The site on translation initiation factor 1A posed a problem of mixed chemistry. Lysines and arginines lay close to acidic groups and exposed aromatic rings, so an antibody Fv had to cover nonpolar surface while accommodating charges of both signs.

Target sequence: MGRIENDNQDVSDDGSIIRVKLPNKRIREQFAQAELMLGSNHIRVRCSDGVTRLGRIKGKIKKRVWIREGDILIVVPWDFQDDKCDIIYRYTTPQVDWLRAHKYL

Starting Fv: VH: EVQLVQSGAEVKKPGESLKISCKGSGYTFTDYDIGWVRQMPGKGLEWMGIIFLDDSSTRYSPSFQGQVTISADKSISTAYLQWSSLKASDTAMYYCARTDDDLNVPSAYAYWGQGTLVTVSS VL: QSVLTQPPSVSGAPGQRVTISCTGSSSNNFAGVLVHWYQQLPGTAPKLLIYGNDIRPSGVPDRFSGSKSGTSASLAITGLQSEDEADYYCQSADRSLPILVFGGGTKLTVL

Computed backbone of the complex, before any changes:
Amino acid sequence: MGRIENDNQDVSDDGSIIRVKLPNKRIREQFAQAELMLGSNHIRVRCSDGVTRLGRIKGKIKKRVWIREGDILIVVPWDFQDDKCDIIYRYTTPQVDWLRAHKYL
Amino acid sequence: EVQLVQSGAEVKKPGESLKISCKGSGYTFTDYDIGWVRQMPGKGLEWMGIIFLDDSSTRYSPSFQGQVTISADKSISTAYLQWSSLKASDTAMYYCARTDDDLNVPSAYAYWGQGTLVTVSS
Amino acid sequence: QSVLTQPPSVSGAPGQRVTISCTGSSSNNFAGVLVHWYQQLPGTAPKLLIYGNDIRPSGVPDRFSGSKSGTSASLAITGLQSEDEADYYCQSADRSLPILVFGGGTKLTVL
Repeated sequence: MGRIENDNQDVSDDGSIIRVKLPNKRIREQFAQAELMLGSNHIRVRCSDGVTRLGRIKGKIKKRVWIREGDILIVVPWDFQDDKCDIIYRYTTPQVDWLRAHKYL
Repeated sequence: EVQLVQSGAEVKKPGESLKISCKGSGYTFTDYDIGWVRQMPGKGLEWMGIIFLDDSSTRYSPSFQGQVTISADKSISTAYLQWSSLKASDTAMYYCARTDDDLNVPSAYAYWGQGTLVTVSS
Repeated sequence: QSVLTQPPSVSGAPGQRVTISCTGSSSNNFAGVLVHWYQQLPGTAPKLLIYGNDIRPSGVPDRFSGSKSGTSASLAITGLQSEDEADYYCQSADRSLPILVFGGGTKLTVL
């Protein structure tokens, strides 16, 4: 399993290391962008596969993160209800900058 | 730690009603969904349906739509499976199950209740 | 009801390798869905053995492995042991309904 393309990378922009998690495509994780806050636990998201979904904030991260419109996320679409997904990660601004610079976004 | 504890075995007659329970502990109950799985004696696993505990909506396999009711009482962290009129063919083991946050795969059931055996005999 | 197809039984001697297949039906869009595997020891609740086609949860021995190719998935067990004697189920989604579905189950006998 050393060929997982979605592993985090440590990178240096100015001599420091920035850890950037990538979506694990093998289990259908993908990038998304928050479009509209719909309630405390629900966000409309635009996913990188071109589908707009109703995103549910996973319990683990809803205690620790504030998601705003425009935030870049990792989501997992529901296997049996493809118009919904779970939001499992929110990128920080330095991480988004790194992703854009390396053409992941 | 996450636990799902189901109500005890039931022996019933055809035509009787029944409501069995699945109590979740060790986590925030309404953050996760609860699925129900039937296993008839000597047979395989059958997915019956799910309750989405954030809004209490449900989804049933077509084979079980209209045959059972899935519900929950969020105030006591308990999901239910209910029959209005049992049949002998409802004799089975019934499991509740939940996904795991760390798996990031919404369809995989990492936590299972111990099962509730329902016996319906005439 | 929609059921994923598994062989009813497989067998092997201690130390051998066995595989258990799981295939979708024409009505189940098996391509593009994840497959999970469960082990059920006699008299116990099912246990998640493999998820996301090929990922082992913590505590599952590395002699269990999963794979998926097109419309077929496989569970492989190497170094077969007597305690591996159990029923094994695959699980995936049928997105057209949509629902979750299990395979019919495979009884593994260790000779």

All structures and effects on binding came from a computer model's assessment of the interface, and none was measured. Residues were numbered sequentially along each chain, not by an antibody scheme, with binder residues marked VH or VL.

## Design 1: VL position 100

Mutating L to V at position 100 of VL, in CDR-L3, reduced predicted binding. The model could not place either the starting Fv or this variant reliably on the target, so no contacts could explain the difference. The starting Fv remained the running best.

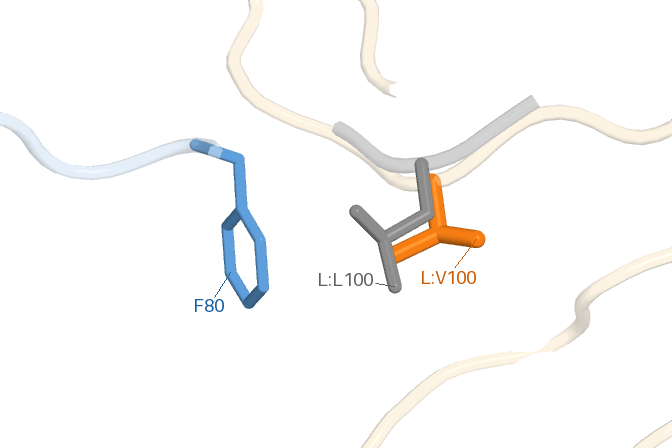
L to V at VL position 100 beside target F80, with the old side chain in gray, the new one in orange and the target residue in blue. Only one of the repeated predictions is pictured each time, with dashes for its possible hydrogen bonds; the text counts only contacts that most of the models share.

## Design 2: VL position 98

With P to G at position 98 of VL, also in CDR-L3, the modelled interaction got stronger. The Fv now adopted a credible pose, in which VL G98 only grazed target F80. Since glycine offered so little contact, the benefit probably came from releasing proline's restraint on the loop backbone. This design became the running best.

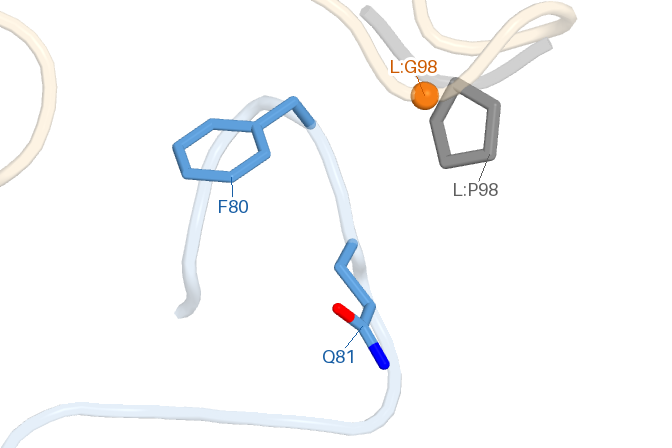
P to G at VL position 98, with target F80 and Q81.

## Design 3: VH position 101

The mutation D to E at position 101 of VH, in CDR-H3, left predicted binding essentially unchanged. The aspartate had rested against target K58 and K60, whereas the longer glutamate lay against G59 and K60. Both hydrogen-bonded to the K60 backbone.

New polar contacts appeared, including a salt bridge from VH D33 to target K58, while the VL G32 backbone lost its hydrogen bond to target R28. Either acid appeared to suit this basic patch, and the mutation was not kept.

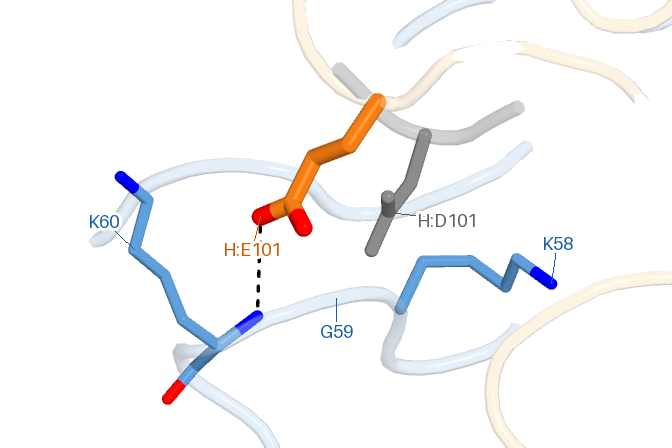
D to E at VH position 101, with target K58, G59 and K60.

## Design 4: VL position 32

Changing G to E at position 32 of VL, in CDR-L1, was expected to enhance affinity. The glycine's backbone hydrogen bond to target R28 gave way to glancing contacts with R28 and D79. Elsewhere, VL I55 settled against target R26, and VH S107 lost a hydrogen bond to target D79.

An extra negative charge may have suited the nearby arginines, but the glutamate formed no salt bridge, and the contacts did not clearly explain the gain. The mutation was carried forward.

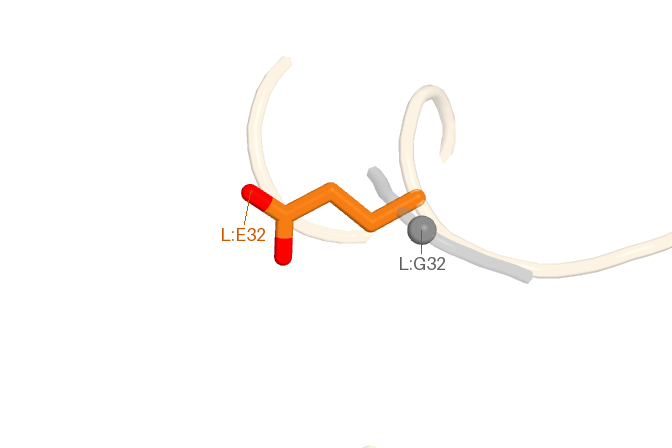
G to E at VL position 32, with no target residue near enough to be drawn.

## Design 5: VL position 98

Predicted binding was about the same after G to I at position 98 of VL. Isoleucine packed against target F80 and Q81, where glycine had hardly reached F80. Contacts also formed with the target's N-terminus, but packing against target V76, R28 and R26 was lost. These gains and losses may have cancelled, and the running best kept its glycine.

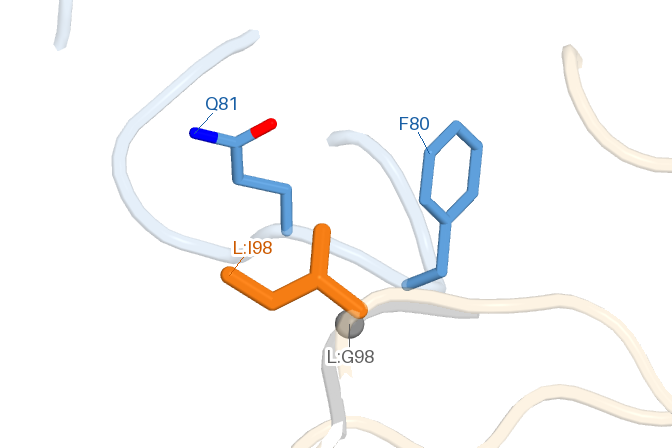
G to I at VL position 98, with target F80 and Q81.

## Design 6: VL position 98

G to K at position 98 of VL made no appreciable difference to the modelled interaction. Lysine lay against target Q81, replacing glycine's faint contact with F80. Among other shifts, VH D54 traded a hydrogen bond to target H42 for a salt bridge with R56, and VH D101 lost its packing against target K60.

Position 98 thus seemed to tolerate both a branched hydrocarbon and a long cation without profiting from either. Glycine was retained.

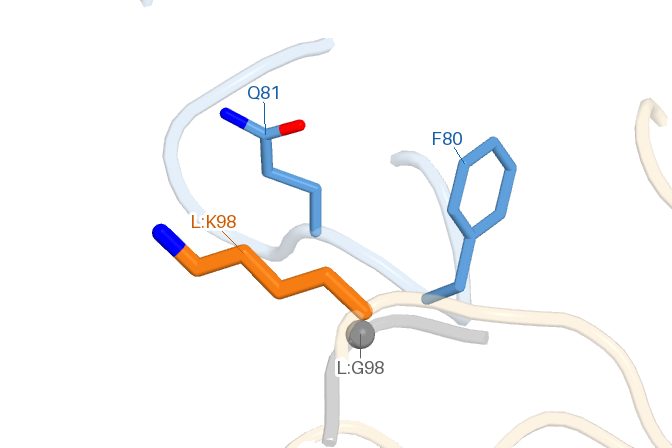
G to K at VL position 98, with target F80 and Q81.

## Design 7: VH position 104

The modelled interaction got weaker with N to L at position 104 of VH, in CDR-H3. Asparagine had hydrogen-bonded to target E29 while touching I88, but leucine held no persistent target contact. Its neighbours VH V105 and P106 also lost their packing against target I27 and V76, although CDR-H1 gained contacts with target K63.

Leucine's side chain could not donate a hydrogen bond to the carboxylate, which plausibly loosened this stretch of the loop. The mutation was dropped.

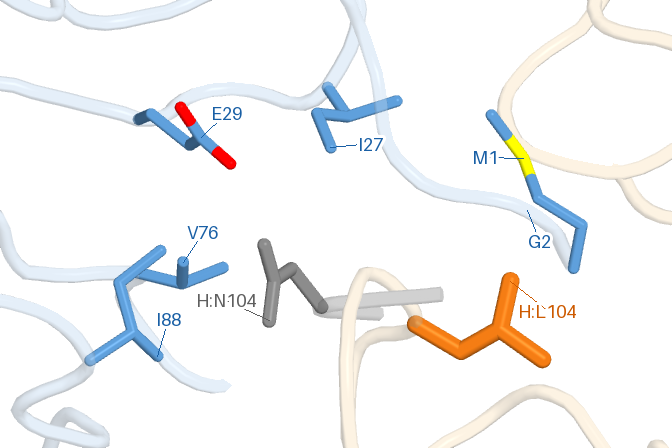
N to L at VH position 104, with target residues including I27, E29, V76 and I88.

## Design 8: VH position 54

Introducing D to W at position 54 of VH, in CDR-H2, was expected to reduce affinity. Aspartate had made a hydrogen bond to target H42. Tryptophan also bonded to H42, added a bond to the G39 backbone, and spread across target L38, S40, H42 and L54.

However, the whole pose shifted, and VH F52, D31 and D101 lost their packing against target F80, G59 and K60, respectively. The large ring apparently won its local contacts at the expense of the wider fit. The running best stood.

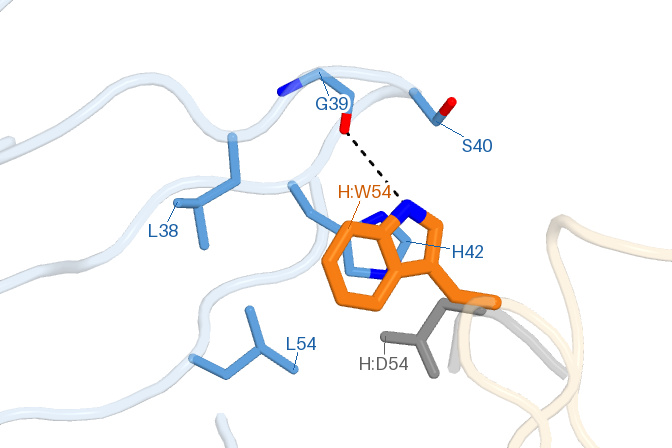
D to W at VH position 54, with the earlier binder overlaid on the variant's pose near target L38, G39, S40, H42 and L54.

## Design 9: VH position 104

Predicted binding improved with N to H at position 104 of VH. Histidine preserved both the hydrogen bond to target E29 and the packing against I88. VH T28 gained a hydrogen bond to target K63, and VH R59 met target F80, though it also approached the similarly charged K84.

Unlike leucine, histidine could still donate a hydrogen bond, and its ring may have fitted better than asparagine's amide. The more distant contacts may also have helped. This design became the running best.

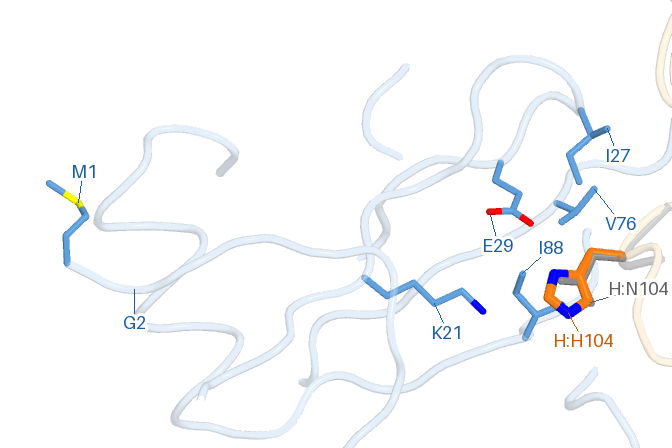
N to H at VH position 104, with target residues including K21, I27, E29 and I88.

## Design 10: CDR-H3 and CDR-L2

This design combined L to V at position 103, H to Y at position 104 and S to R at position 107 of VH with I to W at position 55 of VL. Predicted binding was greatly reduced, and no reliable pose remained.

Previously, VH H104 had engaged target E29 and I88, VL I55 had rested on target R26, and VH L103 and S107 had brushed target I27 and D79. Three larger side chains may have crowded the interface, but no single mutation could be blamed. None was kept.

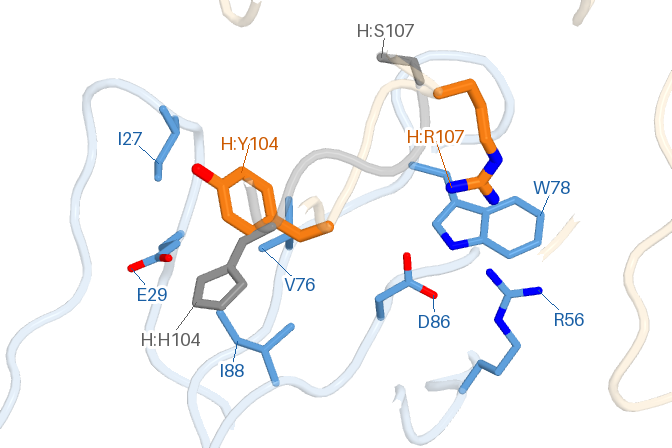
H to Y at VH position 104 and S to R at VH position 107, with target residues including E29, R56, W78 and I88.

## Design 11: VL position 98

Restoring the original residue, G to P at position 98 of VL, weakened the modelled interaction. Proline pressed against target F80 more fully than glycine had, but VH F52 and R59 both lost contact with that ring, and VH R59 lost a hydrogen bond to target Q81.

Because isoleucine and lysine had been tolerated, proline's constrained backbone was a likelier cause than its bulk. Glycine stayed.

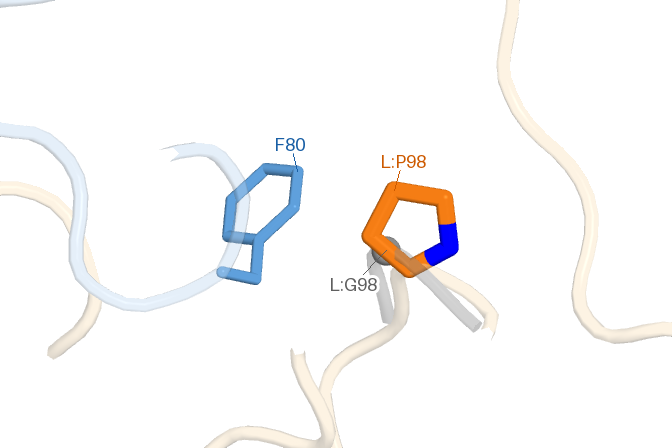
G to P at VL position 98, with target F80.

## Design 12: the VH loops and CDR-L2

The mutations were D to Q at position 33, F to E at position 52 and V to M at position 105 of VH, plus D to K at position 54 of VL. Together they were expected to reduce affinity sharply, and the Fv could no longer be placed with confidence.

In the running best, VH D33 and VL D54 had formed salt bridges with target R56 and R26. VH F52 had covered target W78 and F80, and VH V105 had touched target I27. Neutralizing one acid, reversing another and putting a charge against aromatic rings were all plausible costs, but their effects could not be separated. The set was discarded.

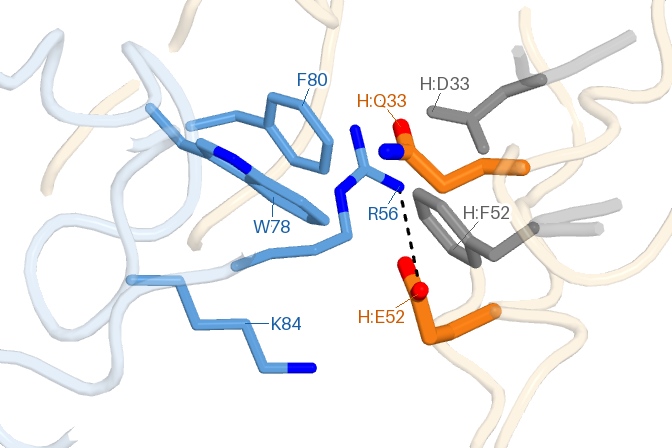
F to E at VH position 52 and D to Q at VH position 33, with target R56, W78, F80 and K84.

## Design 13: VH position 33

The modelled interaction became much weaker after D to W at position 33 of VH, in CDR-H1. The salt bridge to target R56 was replaced by packing against R56, W78 and F80. Other contacts rearranged, with VH T28, D31 and R59 losing interactions with target K63, G59 and F80, respectively.

Added aromatic surface apparently could not replace the charge pair, and its bulk may have displaced neighbouring residues. Aspartate was retained.

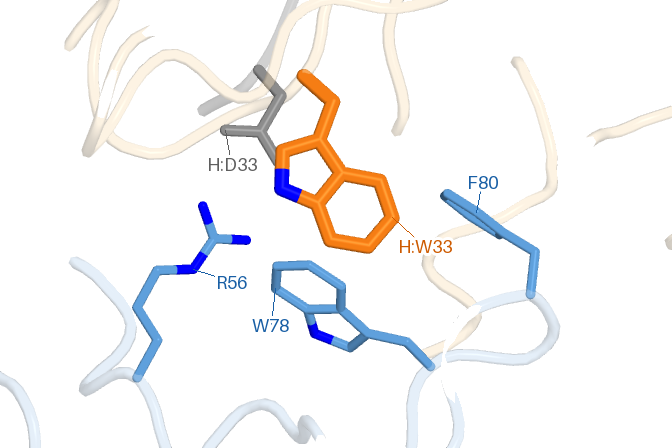
D to W at VH position 33, with target R56, W78 and F80.

## Design 14: the VH loops

VH received Y to D at position 32, L to P at position 53, D to E at position 101 and A to V at position 108. Predicted binding improved, and all four were carried forward.

Where VH D101 had only packed against target K60, E101 lay along K58 and K60 and hydrogen-bonded to the backbones of G59 and K60. VH position 32 gave up a marginal contact with target K58, and positions 53 and 108 had no lasting target contact before or after. VH D31 gained a backbone hydrogen bond to target K58 but lost its salt bridge with K62.

Glutamate alone had been neutral in an earlier background, so it could not take sole credit. Altered loop shape or added negative charge near the lysines may have contributed.

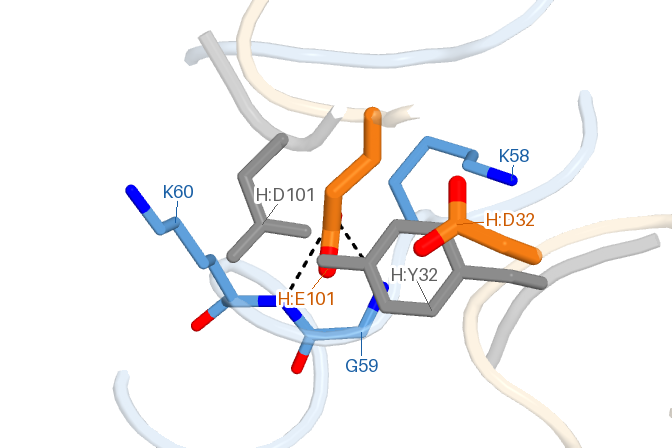
D to E at VH position 101 and Y to D at VH position 32, with target K58, G59 and K60.

## What the predictions favored

Design 14 was the best overall, with a confidently modelled interface and far better predicted binding than the start. It carried the new residues E32 and G98 in VL, and D32, P53, E101, H104 and V108 in VH.

Final Fv: VH: EVQLVQSGAEVKKPGESLKISCKGSGYTFTDDDIGWVRQMPGKGLEWMGIIFPDDSSTRYSPSFQGQVTISADKSISTAYLQWSSLKASDTAMYYCARTDEDLHVPSVYAYWGQGTLVTVSS VL: QSVLTQPPSVSGAPGQRVTISCTGSSSNNFAEVLVHWYQQLPGTAPKLLIYGNDIRPSGVPDRFSGSKSGTSASLAITGLQSEDEADYYCQSADRSLGILVFGGGTKLTVL

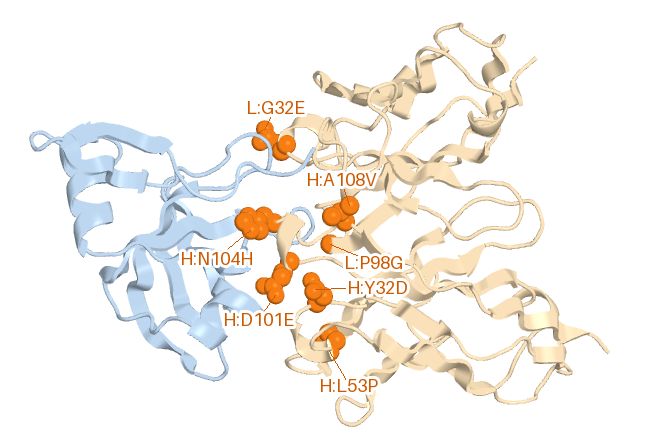
The final complex, with the target in pale blue, the binder in pale orange and side chains that differ from the start as orange spheres.

The predictions favored acids facing the target's basic residues. VH D33 paired with R56, VH D31 with K63, VH D102 with K60 and VL D54 with R26, while VH E101 bonded to the target backbone. Aromatic and nonpolar side chains covered the hydrophobic surface: VH F52 and P106 and VL L100 gathered around target W78 and F80, and VH V105 and VL L34 met target I27.

At VH position 104, a compact hydrogen-bond donor for target E29 was preferred, with histidine faring best. VL position 98 accepted glycine, isoleucine or lysine.

The predictions argued against proline at VL position 98, leucine at VH position 104, and tryptophan at VH position 33 or 54. Shortening VL L100 to valine was also unfavorable, though it was tested only without a reliable pose. Extra local packing did not improve predicted binding when it came at the cost of a charge pair or the surrounding fit.